# A minibinder at the surface of an acetyltransferase

The starting design is a 66-residue minibinder with three helices. It rests mainly by its first two against the target, a RimJ/RimL family protein N-acetyltransferase from Chloroflexota.

Target sequence, possibly one domain of the protein: MFSHRIGEDTELRFHHERHADELFVLVDRNRAYLRKWFPWLDGTVTADDGRGLIKVLLESFGRGELPLLGIWHLGKLVGTVGFTRVNSSNTAAKIGCWISEDQQGKGLITRACTAMIAYGFNELDNNRIVIRTAVDNLPSRAVPECLGFTYEGTECQSEWHYDHFKDVAAYSMLADEWRNLEQS

Starting design: SEREREFAENVLLMKQFIEALKKNQAETGMSEEELQRRIEMAYRIIYYFANMTDEEAERFRRAVAQ

Computed backbone of the complex, before any changes:
Amino acid sequence: MFSHRIGEDTELRFHHERHADELFVLVDRNRAYLRKWFPWLDGTVTADDGRGLIKVLLESFGRGELPLLGIWHLGKLVGTVGFTRVNSSNTAAKIGCWISEDQQGKGLITRACTAMIAYGFNELDNNRIVIRTAVDNLPSRAVPECLGFTYEGTECQSEWHYDHFKDVAAYSMLADEWRNLEQS
Amino acid sequence: SEREREFAENVLLMKQFIEALKKNQAETGMSEEELQRRIEMAYRIIYYFANMTDEEAERFRRAVAQ
């Protein structure tokens, strides 16, 4: 299997066209949840097929984002994780991750983010990794808090969300902080 | 085999990554040097997350190049 394991029953895999229908079903079943928290949904997803979703991912990669990975749990595609921004000049990266609403509370997001953090610090030599989430998205805020990230503050009205601005909670991890956590 | 199908799917994916980068290059004027740096990064990301051995990574690079 050409995959990256993040537990006995969970792995990260690249998105392939063979699973485009499964990716579409995942997004379609979670549209209300995704639209509530992510500004990109209406502009990137059609009702009609998963090939459009794969095309969006390829176009994002072509613009300089890193490839997103599928989170597979018990043989099913349940979410995505990846670096949504990499700044080589500042040796910094931002993690984006979401999982199906019915798969919450199983530690899957935490494990997927841990794999990206390890890659960013150990393989990309990043100094700083950021997680940003809406201030009122309490389940998502629990992820960086559980991982030992530092809450840096609220970025007031920093994200346009279809018809209004949202406040964003910003969290960071520094390379030295990560190495200290690995040692303990 | 299943492993050979997955290998071929990853080869196709890498070719698609390269085409996406070239399309962006045509639109933005990205230098050839920067294009090659991003292609190399994409290879490394695939080797790591696809958990390729060194032998598989070498074979993969040849297959993408045709």
């Amino acid at each position: 299997m050409f995959s990256h394991r993040i537990g006995e029953d969970t792995e990260l895999r690249f998105h392939h066209e063979r699973h485009a229908d499964e990716l579409f079903v995942l997004v379609d079943r979670n549209r209300a949840y995704l639209r509530k928290w992510f500004p990109w949904l209406d502009g990137t997803v059609t009702a009609d097929d998963g090939r459009g979703l794969i095309k969006v991912l390829l176009e994002s990669f072509g613009r300089g984002e890193l490839p997103l990975l599928g989170i597979w749990h018990l043989g099913k595609l349940v979410g995505t994780v990846g670096f949504t921004r990499v700044n080589s000049s500042n040796t910094a990266a931002k993690i984006g991750c979401w999982i199906s609403e019915d798969q919450q509370g199983k530690g899957l997001i935490t494990r997927a983010c841990t794999a990206m953090i390890a890659y960013g610090f150990n393989e990309l030599d990043n100094n700083r990794i950021v997680i940003r989430t809406a201030v009122d998205n309490l389940p998502s805020r629990a992820v960086p808090e559980c991982l030992g990230f530092t809450y840096e503050g609220t970025e007031c009205q920093s994200e346009w969300h279809y018809d209004h601005f949202k406040d964003v909670a910003a969290y960071s991890m520094l390379a030295d902080e990560w190495r200290n956590l690995e040692q303990s | 085999s299943e492993r050979e199908r997955e290998f071929a799917e990853n080869v196709l994916l890498m070719k698609q990554f390269i085409e996406a980068l070239k399309k962006n290059q045509a639109e933005t004027g990205m230098s050839e040097e920067e294009l090659q740096r991003r292609i190399e990064m994409a290879y490394r990301i695939i080797y790591y997350f696809a958990n390729m051995t060194d032998e598989e990574a070498e074979r993969f690079r040849r297959a993408v190049a045709q």

Binder helix 1 runs from the target's Phe2, His16 and Arg18 toward its Leu58 and Phe61. Helix 2 lies against target Phe14, Leu66 and Tyr119, and helix 3 touches target Phe2. All structures and binding outcomes here are computed rather than measured. Each mutant is built on and compared with the current lead, initially the starting design.

## Helix 2 beside target Phe14

Should Ile45→Leu be considered a gain-of-binding mutation?

No, predicted binding is about neutral. Binder Ile45 nestles against target Phe14, Leu66, Pro67 and Tyr119. Leucine, the same size but branched differently, keeps all but the Leu66 contact. Ile45 stays.

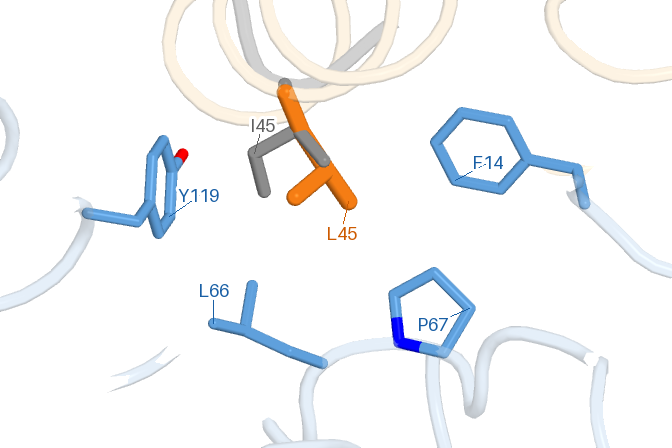
Ile45→Leu, with the old side chain gray, the new one orange, and target Phe14, Leu66, Pro67 and Tyr119 blue. Dashes in these pictures mark polar contacts in a single prediction; the text counts only contacts that most of the models share.

Is there any binding benefit from Ile45→Val?

No benefit and no harm are predicted. The smaller valine reaches the same target residues as isoleucine, suggesting some latitude in aliphatic shape here. The current lead is unchanged.

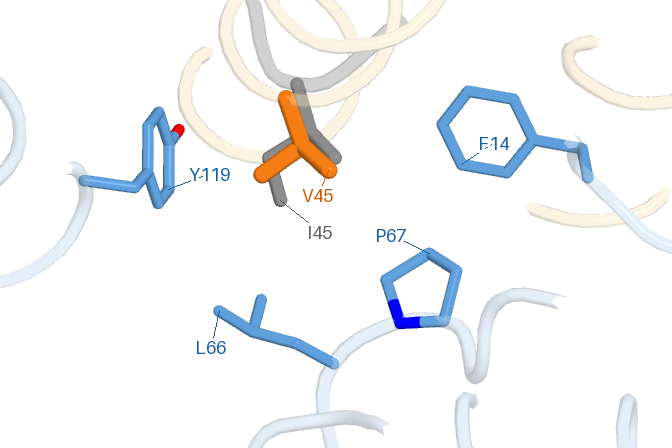
Ile45→Val beside target Phe14, Leu66, Pro67 and Tyr119.

## Around target Phe2, Phe14 and His16

Good or bad for binding: Ala50→Tyr?

Bad, by prediction. Binder Ala50, at the end of helix 2, touches target Phe2. Tyrosine also reaches target Ser3 and Phe14 and hydrogen-bonds to the latter's backbone. However, binder Glu6 loses its hydrogen bond to the target Phe2 backbone, and binder Ile45 leaves target Tyr119. The ring may displace its neighbors, and Ala50 stays.

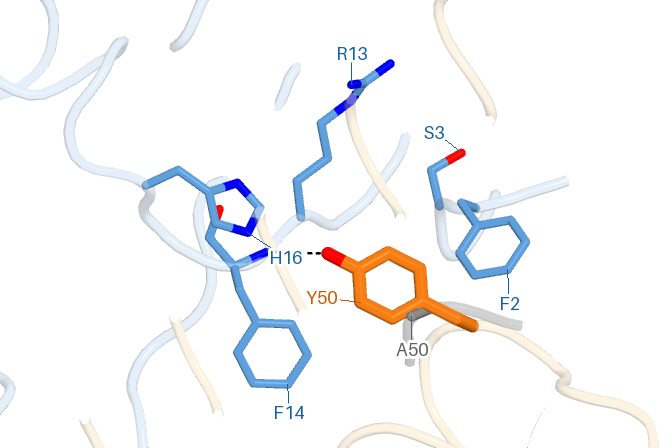
Ala50→Tyr among target Phe2, Ser3, Arg13, Phe14 and His16.

Should Asn10→Leu count as a gain of binding?

Yes, it is predicted to gain binding. Binder Asn10, on helix 1, hydrogen-bonds to target His16. Leucine trades that bond for packing against the rings of target Phe2, Phe14 and His16, which probably suit a nonpolar partner better. Binder Arg44 also gains a hydrogen bond to the target Glu123 backbone. This mutant becomes the current lead.

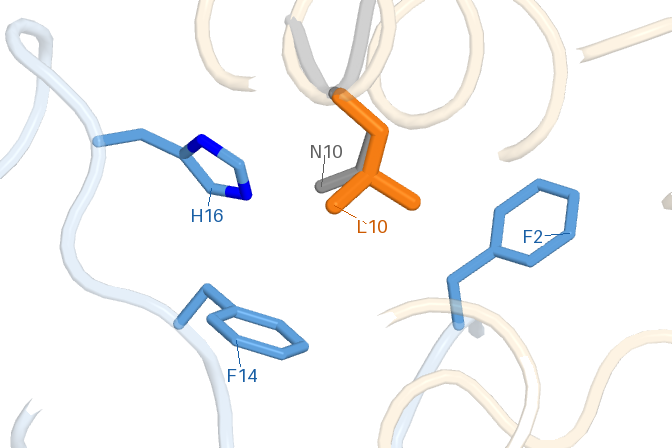
Asn10→Leu beside target Phe2, Phe14 and His16.

Any binding benefit from Leu13→Arg?

None. It is a large predicted liability. Binder Leu13, on helix 1, rests on target Phe14, whereas the mutant cannot be placed reliably on the target, so its contacts are unknown. A charge is plausibly costly to bury on this hydrophobic surface. Leu13 stays.

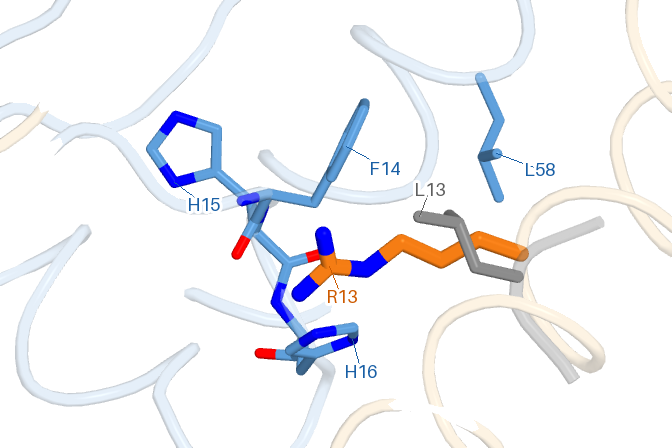
Leu13→Arg superimposed on the current lead's pose, near target Phe14, His15, His16 and Leu58.

Is Ala50→Phe good or bad for binding?

Very bad, as modelled. Like tyrosine, phenylalanine extends from target Phe2 to Ser3 and Phe14. Binder Tyr48 loses target His4, while binder Phe49 loses target Leu12 and has its backbone pairing with His4 altered. Both rings tried at position 50 fare worse, which suggests limited room. Alanine is kept.

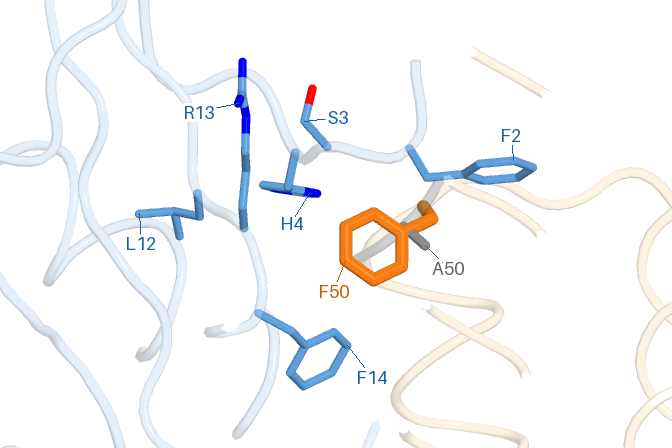
Ala50→Phe among target Phe2, Ser3, His4, Leu12 and Phe14.

## Helix 2 between target His4 and Tyr119

Should Phe49→Leu be considered a gain-of-binding mutation?

No, it is predicted to lose binding heavily. Binder Phe49 sits among target His4, Leu12, Phe14, Leu69, Met116 and Tyr119. Leucine preserves the backbone hydrogen bond with His4 but no longer reaches Leu12, Met116 or Tyr119. It apparently underfills the pocket despite being hydrophobic, so Phe49 stays.

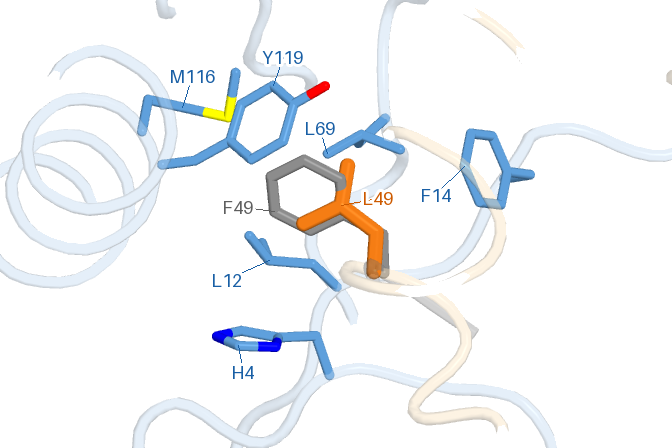
Phe49→Leu among target His4, Leu12, Phe14, Leu69, Met116 and Tyr119.

Does Tyr48→Gly bring any binding benefit?

None. It is a computed liability. Binder Tyr48 lies against target His4, Tyr119 and Glu123, while glycine only grazes the first two. Lost packing and glycine's tendency to loosen helices may both contribute, and new contacts from binder Met41 and Arg44 do not compensate. Tyr48 stays.

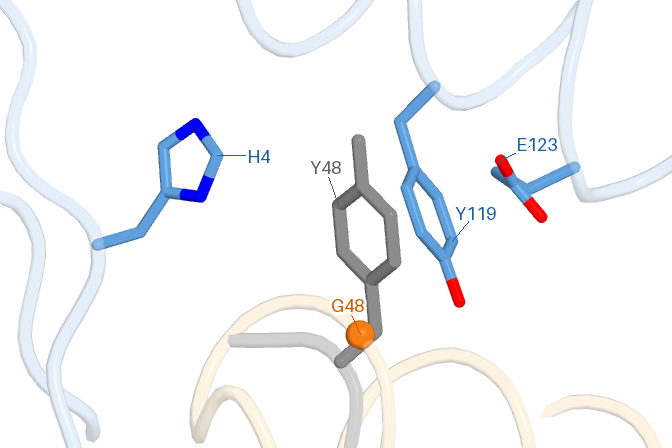
Tyr48→Gly beside target His4, Tyr119 and Glu123.

## Around target Phe61 and Gly62

Good or bad for binding: Arg38→His?

Bad, in the prediction. Binder Arg38, on helix 2, only brushes target Gly62, Arg63 and Gly64, and histidine brushes just Gly64. Such faint contacts do not explain the decline. Arg38 is retained.

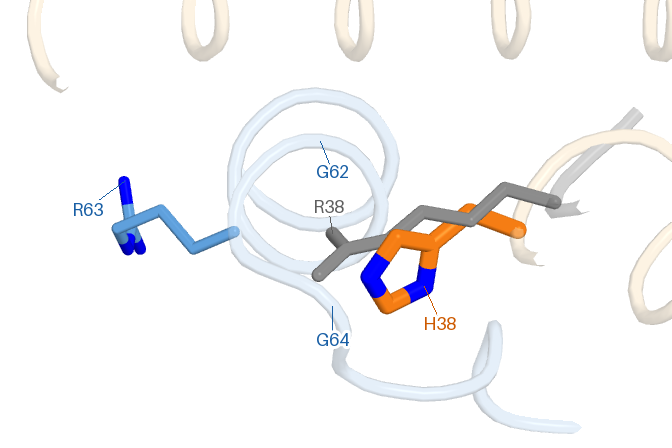
Arg38→His near target Gly62, Arg63 and Gly64.

Does Phe17→Trp qualify as a gain of binding?

No, modelled binding is about neutral. Binder Phe17, on helix 1, meets target Leu58, Phe61 and Pro67. Tryptophan exchanges Leu58 for target Phe14, while contacts slip elsewhere, including binder Phe49 with target Leu12. Gains and losses may cancel, and the mutation is not adopted.

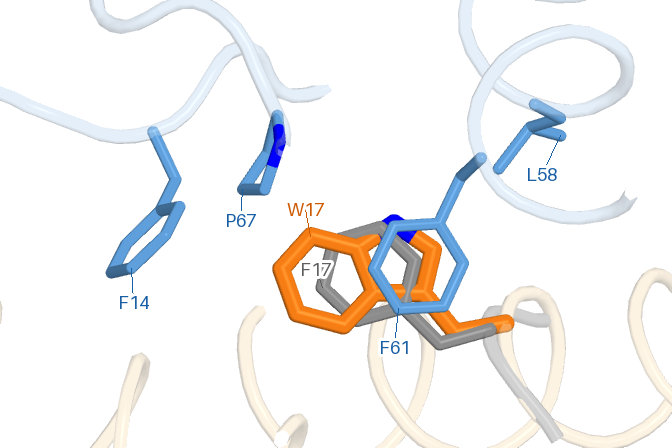
Phe17→Trp among target Phe14, Leu58, Phe61 and Pro67.

Any binding benefit from Ala42→Ser?

Neither benefit nor harm is expected. Both residues sit against target Phe61 from helix 2, so serine seems small enough to fit despite its hydroxyl. Ala42 stays.

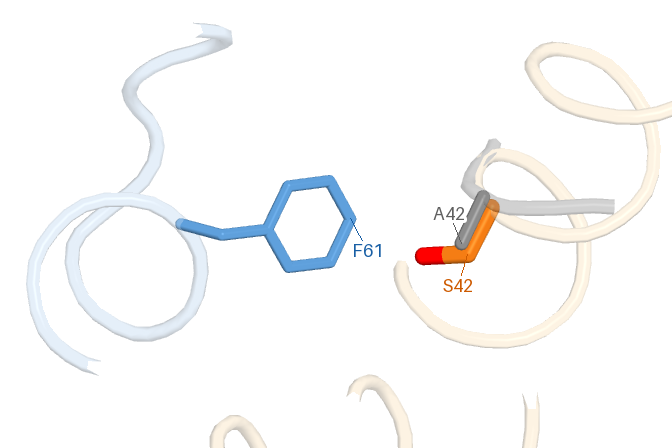
Ala42→Ser beside target Phe61.

## Helix 1 along the target's His16 loop

Is Glu9→Lys good or bad for binding?

Bad, as computed. Both side chains lie against target His16 and Arg18, but binder Glu9 forms a salt bridge with Arg18, whereas lysine puts a positive charge beside it. Exchanging attraction for repulsion is the likely cost. Glu9 stays.

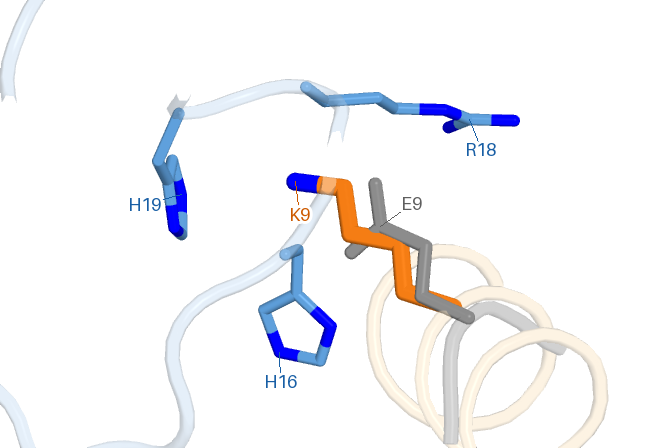
Glu9→Lys near target His16, Arg18 and His19.

Should Leu10→Phe be considered a gain-of-binding mutation?

No, predicted binding is about the same. Phenylalanine meets target Phe2, Phe14 and His16 just as leucine does, although binder Arg44 loses its hydrogen bond to target Glu123. Either hydrophobic residue appears to cover this patch adequately. Leu10 is kept.

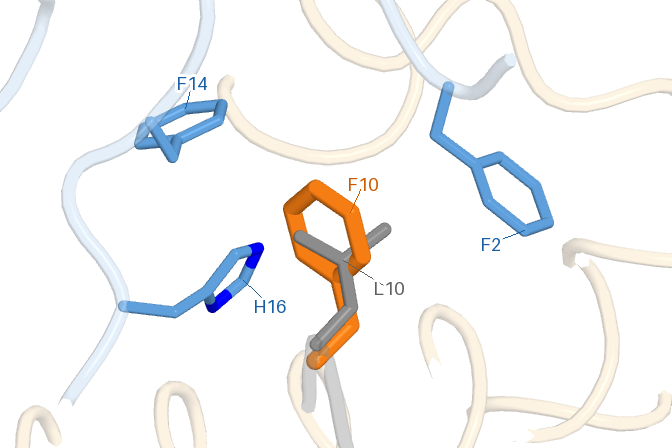
Leu10→Phe beside target Phe2, Phe14 and His16.

Is there any binding benefit from Leu13→Ala?

None. The predicted liability is severe. Alanine gives up leucine's contact with target Phe14 and finds no lasting replacement, and binder Leu21 loses target Phe61. Together with the arginine mutant, this suggests that position 13 needs both nonpolar character and reach. Leu13 stays.

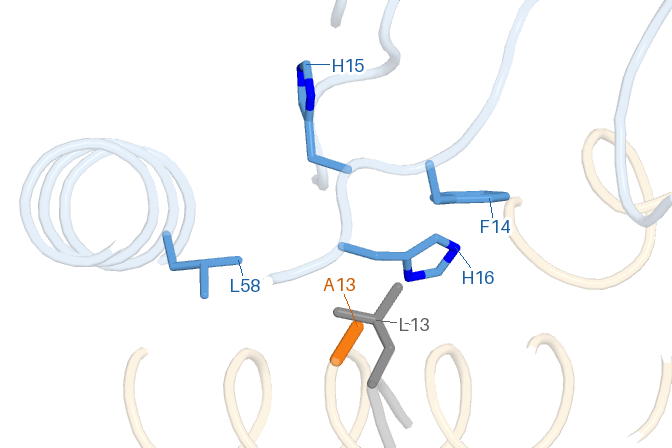
Leu13→Ala near target Phe14, His15, His16 and Leu58.

## The target surface from Leu58 to Leu68

Good or bad for binding: Arg38→Leu?

Very bad, by prediction. Binder Arg38 only skims target Gly62, Arg63 and Gly64, yet the leucine mutant has no dependable modelled placement. The contacts offer no explanation, though arginine might support the binder's own fold or charge balance. It stays.

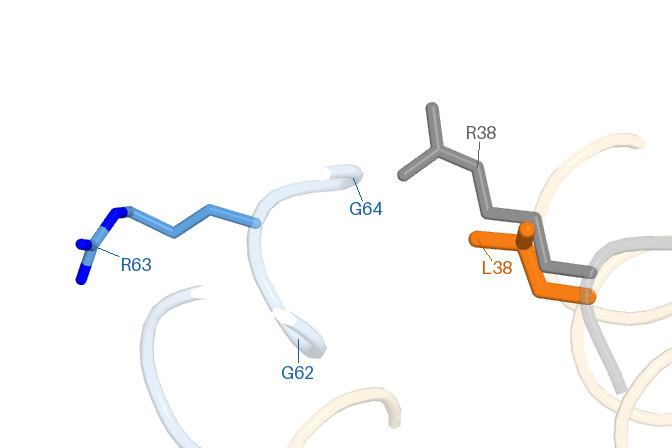
Arg38→Leu superimposed on the current lead's pose, near target Gly62, Arg63 and Gly64.

Should Phe17→Met count as a gain of binding?

Yes, it gains predicted binding. Methionine keeps the contact with target Phe61 and exchanges target Leu58 and Pro67 for Leu68. Its flexible, unbranched chain may follow this hydrophobic surface better than the rigid rings of phenylalanine or tryptophan. This mutant becomes the current lead.

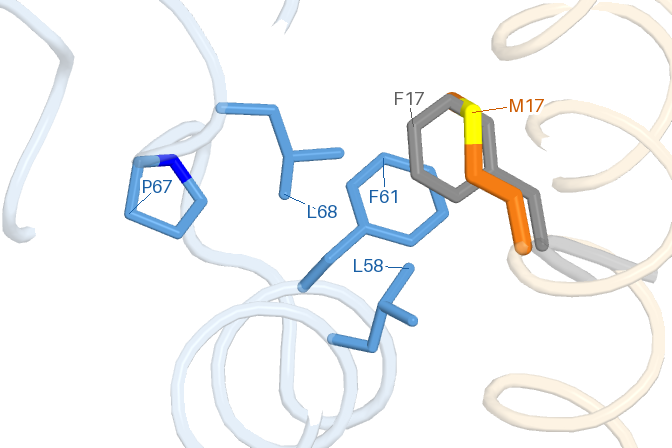
Phe17→Met among target Leu58, Phe61, Pro67 and Leu68.

## The target's N-terminus

Any binding benefit from Phe7→Glu?

No benefit and no harm are predicted. Binder Phe7, on helix 1, touches target Phe2, and so does glutamate. The contact apparently does not require a ring. Phe7 stays.

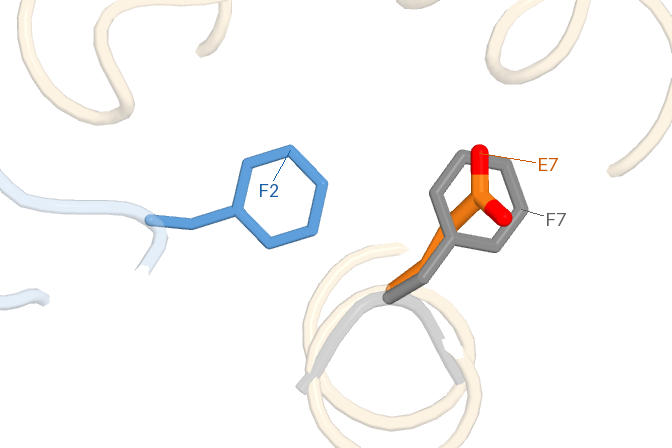
Phe7→Glu beside target Phe2.

## The whole interface

The best design carries Asn10→Leu and Phe17→Met. It is predicted to bind far better than the starting design, with a confidently modelled interface.

Final design: SEREREFAELVLLMKQMIEALKKNQAETGMSEEELQRRIEMAYRIIYYFANMTDEEAERFRRAVAQ

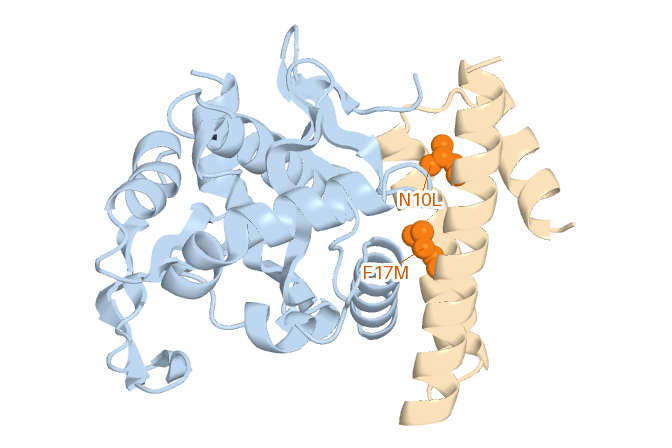
The final complex, with the target pale blue, the binder pale orange, and binder Leu10 and Met17 as orange spheres.

The predictions favor a binder that covers the hydrophobic surface around target Phe14 with well-sized side chains. On helix 1, that means leucine or phenylalanine at position 10, leucine at 13 and flexible methionine at 17, with glutamate at 9 to pair with target Arg18. On helix 2, they favor pocket-filling Phe49, aromatic Tyr48 and small Ala50, along with Arg38, whose role is unexplained. Binder positions 7, 42 and 45 tolerate the substitutions tried.

They disfavor shrinking binder positions 13, 48 or 49, placing a positive charge at 9 or 13, putting an aromatic ring at 50, and replacing Arg38 with histidine or leucine.